# Shaping a minibinder against single-stranded DNA-binding protein

The surface covered by the binder was a stretch of beta sheet and nearby loops, where hydrophobic side chains lay among charged ones. It belonged to a single-stranded DNA-binding protein from the Terrabacteria group. All structures and binding effects described here were predicted by computation, and none was measured.

Target sequence: MNKVILIGRTTKDIELKGDETKVANFTLAVIRNVNKEVTDFIPCVAFNHKAEILEKYVKKGNKVAIQGNIQISKYEKDGKTEYNTQVVVDEVFLQ

Starting binder sequence: SSAEEVLREFAELMFKYSDDDDLGAFIFWTDDDEFTAEQLRKMLKYVEDLAKKNPDNEELKNFIKILKEMIEEAENS

Computed backbone of the complex, before any changes:
């Protein structure tokens, strides 16, 4: 099982990109459950239908919940291995 | 119910009834598509804490019952 639930606030208005596949990259500000003085800024990505819902209904600073999965991408930059971690949105919950 | 249905209900209840200061991340990582008893207990703790703040909330009470039944099944398998 690779599942995550994030309940947080968006840091910016959500922008749709792409043509055949719609993509929304966004960041959630999420307060840490065990230390509420710490906020994590979690990079998220949504595709197609879910990306469109987010762009249409979610404004900067809105509370949103997502169910997603963690994906780690590996790539080469200047001969070094780099890692990128994102939460891929599976389901969106709106007020 | 399926793991996806349980995650959806958990996310919905936490979103709907949490205070603004109860925002958070909940991570479930295993090799299969089922919850472990430990993961179910973590969910149960958060839902029980929320139910203490909302003592007459039937949705929270019903979900607590479901989680307890799932924990018993996971421990007896």
């Amino acid at each position: 099982m690779n599942k995550v639930i994030l309940i947080g606030r968006t840091t910016k208005d959500i922008e749709l990109k792409g043509d055949e596949t719609k993509v929304a990259n966004f960041t959630l500000a999420v307060i840490r459950n065990v230390n509420k003085e710490v906020t994590d800024f979690i990079p998220c990505v949504a595709f197609n239908h879910k990306a469109e819902i987010l762009e249409k209904y979610v404004k900067k600073g809105n509370k949103v919940a997502i169910q997603g999965n963690i994906q780690i991408s590996k790539y080469e930059k200047d001969g070094k291995t780099e890692y990128n971690t994102q939460v891929v949105v599976d389901e969106v919950f709106l007020q | 119910s399926s793991a996806e249905e349980v995650l959806r209900e958990f996310a919905e209840l936490m979103f709907k009834y949490s205070d603004d200061d109860d925002l958070g991340a909940f991570i479930f990582w295993t090799d299969d598509d089922e919850f472990t008893a430990e993961q179910l207990r973590k969910m149960l703790k958060y839902v029980e804490d929320l139910a203490k703040k909302n003592p007459d909330n039937e949705e929270l009470k019903n979900f607590i019952k479901i989680l307890k039944e799932m924990i018993e099944e996971a421990e007896n398998s």

The 77-residue binder paired its strand with the target's first strand and laid its first helix across the sheet. An acidic loop joined helix to strand. Each design was compared with the parent sequence, meaning the best one up to that point.

## Glu4Met and Phe28Leu

Helix residue Glu4 grazed target Lys3 and Gln67, while strand residue Phe28 rested on target Met1 and paired with the Lys3 backbone. As a variant of the parent sequence, this design was a weaker predicted binder. It could not be placed reliably, so contacts offered no explanation.

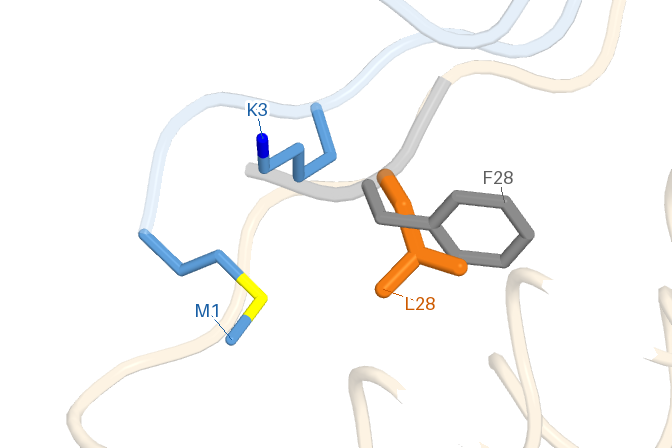
Phe28Leu near target Met1 and Lys3, with the old side chain gray, the new one orange and target residues blue. Only one of the repeated predictions is pictured each time, with dashes for its possible hydrogen bonds; the description keeps to bonds found in a majority of the models.

## Asp22Glu, Leu23Tyr and Phe26Ile

In the loop, Asp22 formed a salt bridge with target Lys36, and Leu23 touched target Ile7 and Lys63. Strand residue Phe26 lay against target Ile5. Taking on these mutations left predicted binding about the same. Tyr23 added contacts, including a hydrogen bond to target Arg9, perhaps offset by the loss of the salt bridge and of Phe26's packing.

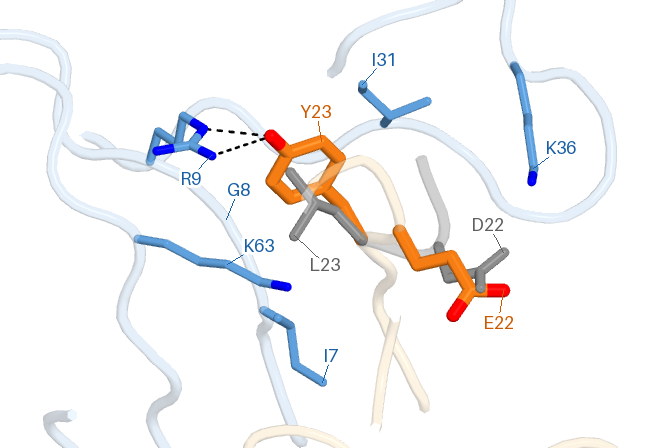
Leu23Tyr and Asp22Glu near target Ile7, Arg9, Lys36 and Lys63.

## Leu7Phe, Trp29Arg and Asp32Asn

Helix residue Leu7 sat against target Lys3, Ile5 and Gln67, strand residue Trp29 touched target Asn2, and loop residue Asp32 bonded to the target's Met1 backbone. In modelled binding, this design was inferior to the parent sequence. No dependable complex emerged, and no single mutation could be blamed.

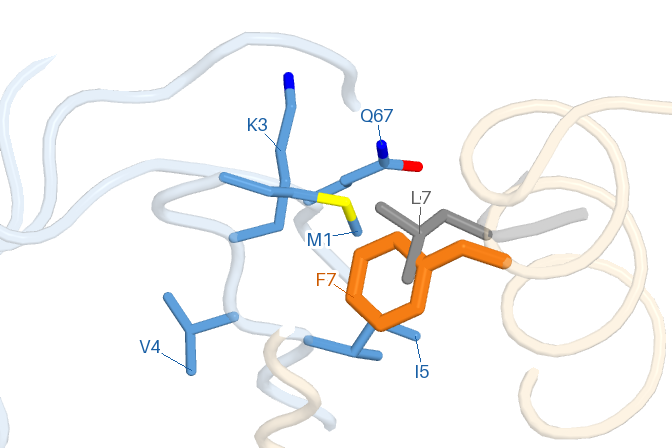
Leu7Phe near target Lys3, Ile5 and Gln67.

## Thr30Val and Glu34Leu

Thr30, at the strand's end, touched target Met1 and paired with its backbone, while loop residue Glu34 only brushed it. This variant was predicted to bind about as well as the parent sequence. Val30 kept the backbone bond while packing around target Met1 shifted, suggesting that the pairing mattered more than the side chain. Leu34 made no steady contact.

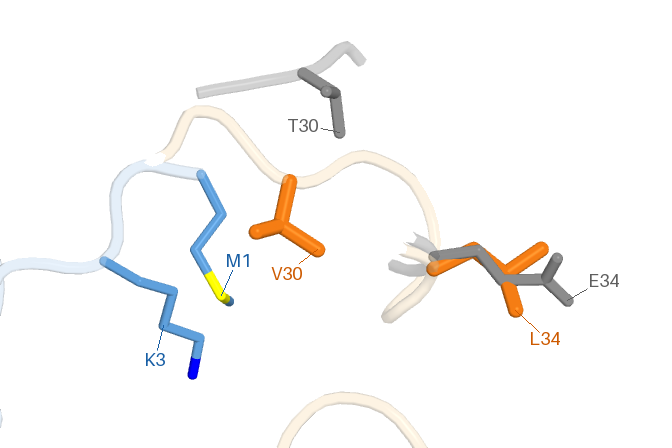
Thr30Val and Glu34Leu near target Met1 and Lys3, with the old binder laid onto the new pose.

## Asp32Glu

Asp32 met target Met1 backbone to backbone. Lengthening its side chain brought a predicted loss of binding, and the binder's placement became uncertain. Since the charge was unchanged, the shorter aspartate may have better suited the loop's shape.

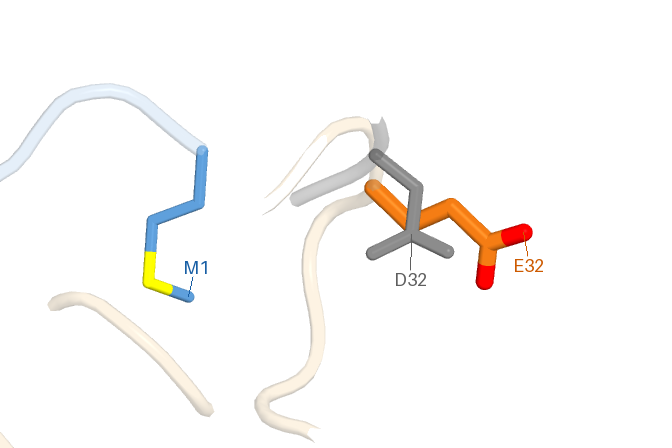
Asp32Glu near target Met1, with the variant laid onto the parent's pose.

## Asp22Glu and Leu23Asp

Asp22 still paired with target Lys36, and Leu23 lay on target Ile7 and Lys63. In predicted binding, this design was far superior, and it became the parent sequence.

Asp23 nestled against target Ile7, Val30 and Ile31, hydrogen-bonded to the Ile31 backbone, and reached target Asn33 through its own backbone. The backbones of binder residues 19, 20 and 22 now bonded to target Lys63. A small polar residue at 23 probably let the loop settle into this network, although neither mutation was tested alone.

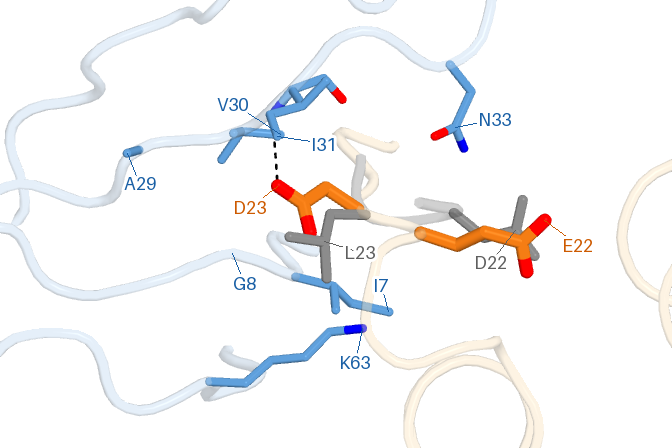
Leu23Asp and Asp22Glu near target Ile7, Val30, Ile31, Asn33 and Lys63.

## Glu12Phe

Helix residue Glu12 leaned on target Phe93. The variant was a stronger predicted binder and became the parent sequence. Phe12 hardly touched that target ring, so direct contacts did not explain the gain.

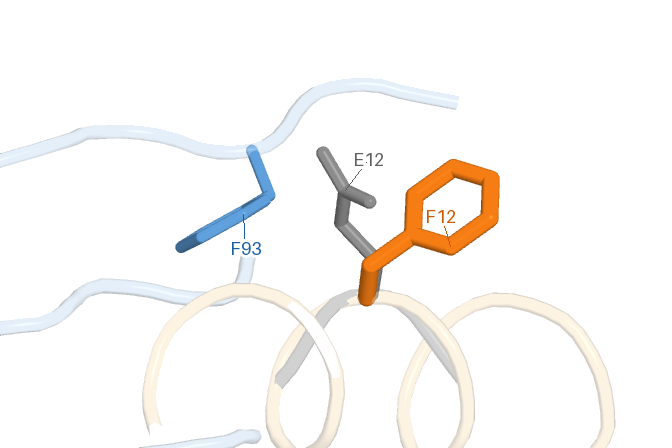
Glu12Phe beside target Phe93.

## Leu7Lys, Phe15Trp and Ala25Phe

Leu7 touched target Lys3, and strand residue Ala25 skimmed target Ile5, Leu6 and Val30. Helix residue Phe15 filled a patch formed by target Ile7, Lys63, Val64, Ala65, Phe93, Leu94 and Gln95. Adopting these mutations caused a large predicted loss of binding, with no reliable placement. Crowding by the larger rings, or a positive charge beside target Lys3, could have been responsible.

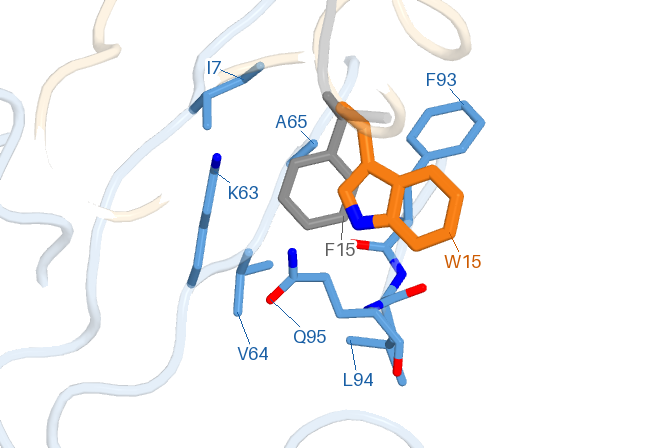
Phe15Trp near target Ile7, Lys63, Ala65 and Phe93.

## Asp23Phe, Phe26Ser and Ile27Gln

Asp23 bonded to target Ile31 and Asn33, Phe26 lay on target Ile5, and strand residue Ile27 grazed target Lys3, Val4 and Ile70. In computed binding, the design was far inferior to the parent sequence. Its position was unresolved, plausibly because it removed both a loop hydrogen bond and hydrophobic strand side chains.

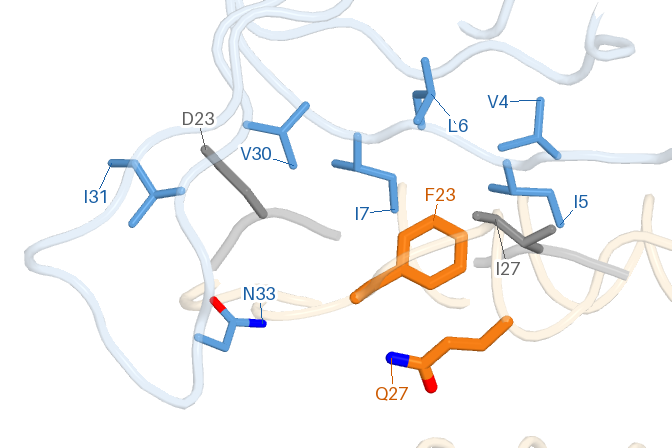
Asp23Phe and Ile27Gln near target Val4, Ile7, Ile31 and Asn33, with the variant laid onto the parent's pose.

## Phe15Ile, Phe26Ile and Phe35Thr

Phe15 occupied the patch around target Ala65, Phe26 touched target Ile5, and loop residue Phe35 covered target Met1. This variant was a far weaker predicted binder than the parent sequence. Ile15 no longer reached target Ile7 or Leu94, Ile26 lost the backbone bond to target Ile5, and Thr35 made no lasting contact. Poorer filling and looser strand pairing may both have contributed.

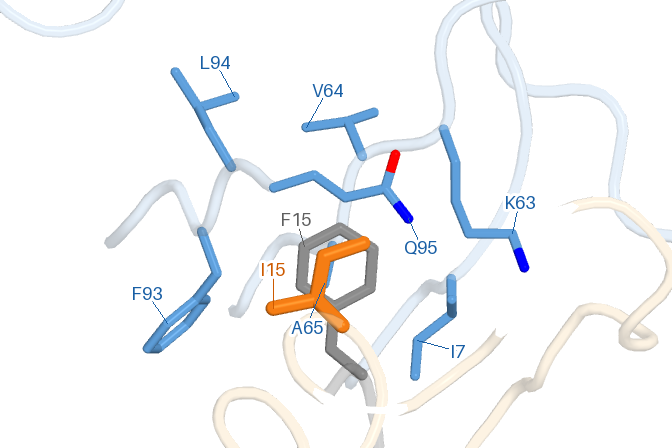
Phe15Ile near target Ile7, Ala65, Phe93 and Leu94.

## Gly24Leu

Gly24 opened the strand with a backbone bond to target Ile7. Introducing leucine lowered predicted binding. Leu24 kept the bond and added packing there, but binder Phe10 and Phe26 lost their packing against target Ile5. The contacts alone did not establish why this trade was unfavorable here.

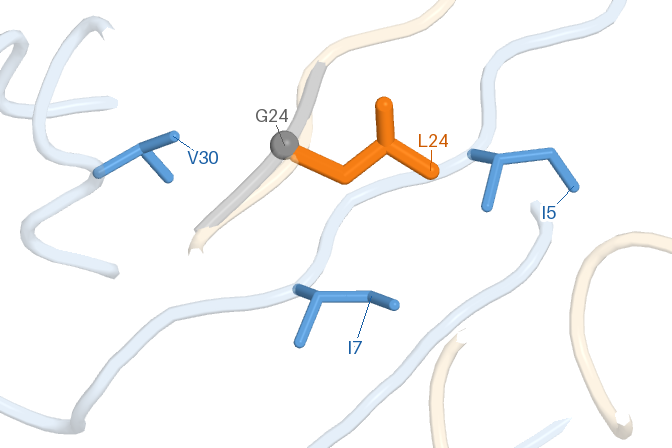
Gly24Leu near target Ile5, Ile7 and Val30.

## Phe12Asn, Phe15Lys and Glu34Arg

Phe12 and Glu34 lightly touched target Phe93 and Met1, respectively, while Phe15 sat in its patch. For predicted binding, these mutations left the design far behind the parent sequence. Asn12 and Arg34 remained marginal, and Lys15 lost contact with target Ile7, Lys63 and Val64. A flexible, charged chain was probably a poor substitute for a ring on this largely nonpolar surface.

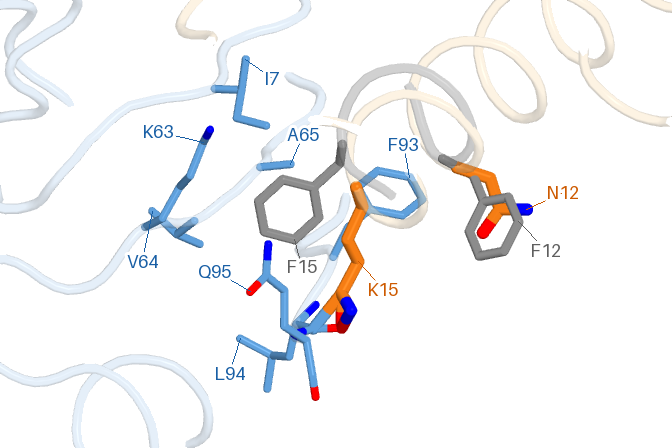
Phe15Lys and Phe12Asn near target Ile7, Lys63, Val64 and Phe93.

## Asp19Pro, Gly24Leu and Phe28Val

Through their backbones, loop residue Asp19 bonded to target Lys63, Gly24 to target Ile7, and Phe28 to target Lys3. Phe28 also touched target Met1. This variant was predicted to bind more strongly and became the parent sequence.

All those contacts survived. Leu24 again packed against target Ile7 while packing at target Ile5 diminished, but Ile27 now engaged target Val4 and Trp29 reached target Ile72. Since Gly24Leu alone had been unfavorable, the gain apparently required one or both companions. Proline may have stiffened the loop, and valine generally favors strands.

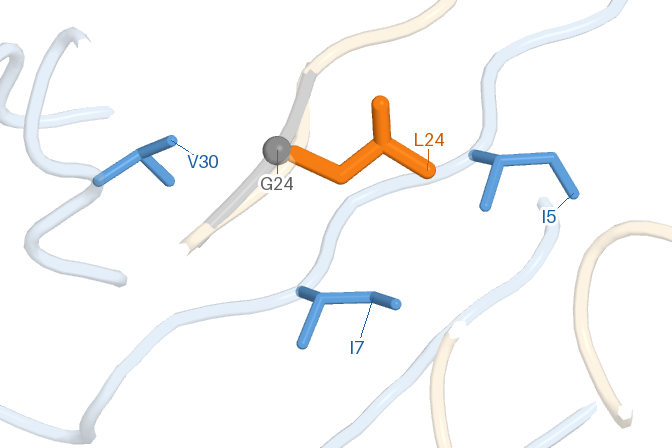
Gly24Leu beside target Ile5, Ile7 and Val30.

## Asp23Ser and Thr30Glu

Asp23 by now also formed a salt bridge with target Lys63, and Thr30 paired with target Met1. Making both mutations produced essentially no change in predicted binding, so the parent sequence stayed. Ser23 lost the salt bridge but kept the bond to the target's Ile31 backbone, and Glu30 preserved the pairing. Small size and hydrogen bonding thus seemed more important at 23 than charge.

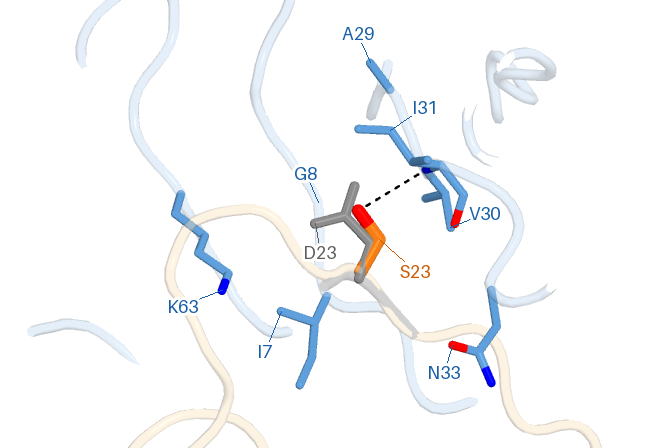
Asp23Ser near target Val30, Ile31, Asn33 and Lys63.

## Met14Phe, Phe15Met and Phe26Ile

Helix residue Met14 brushed target Ile7, Phe15 filled its patch, and Phe26 paired with target Ile5. In modelled binding, the design fell far below the parent sequence. No trustworthy complex resulted. Losing the Phe15 ring was a plausible cause, though it was not isolated.

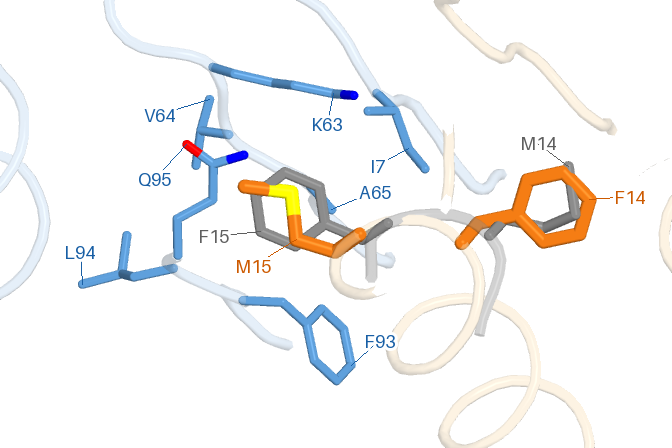
Phe15Met and Met14Phe near target Ile7, Ala65 and Phe93.

## Leu7Gln

Leu7 rested on target Lys3 and Ile5. As a variant of the parent sequence, Leu7Gln was a far weaker predicted binder. It could not be positioned with confidence, probably because a polar amide replaced leucine's hydrophobic packing.

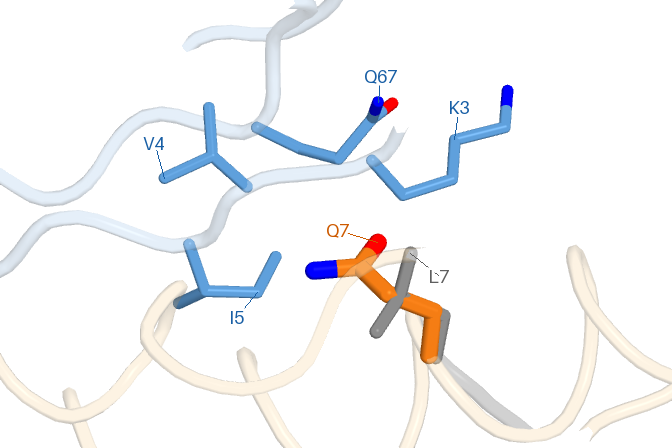
Leu7Gln near target Lys3, Ile5 and Gln67, with the variant laid onto the parent's pose.

## What the predictions favored

The best design carried Glu12Phe, Asp19Pro, Asp22Glu, Leu23Asp, Gly24Leu and Phe28Val. It had a confidently modelled interface and was predicted to bind far better than the start.

Final binder sequence: SSAEEVLREFAFLMFKYSPDDEDLAFIVWTDDDEFTAEQLRKMLKYVEDLAKKNPDNEELKNFIKILKEMIEEAENS

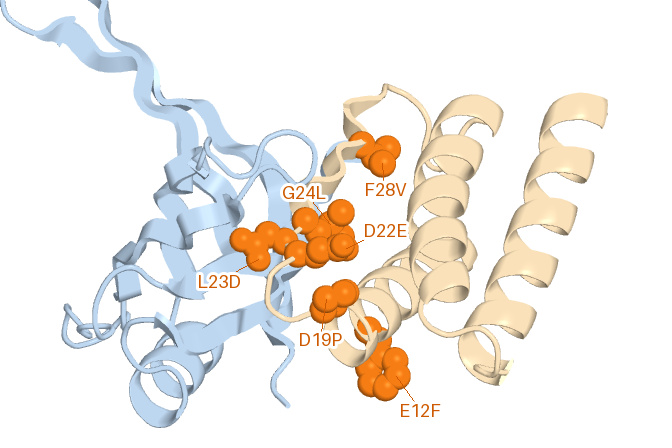
The final complex, with the target pale blue, the binder pale orange and side chains that differ from the start as orange spheres.

On the binder's helix, the predictions favored hydrophobic side chains: leucine at 7 against target Lys3 and Ile5, and phenylalanine at 15 in the patch around target Ala65 and Phe93. Ala11 and Arg8, the latter salt-bridged to target Glu91, also lined this face but were never varied.

In the loop, they favored a small polar residue at 23, aspartate or serine, able to bond to the target's Ile31 backbone. Binder positions 24, 26, 28 and 30 supplied backbone pairing and accepted some side-chain changes, although leucine at 24 was favored only alongside Pro19 and Val28.

The predictions disfavored glutamine at 7, glutamate at 32, and every combination that replaced Leu7 or Phe15.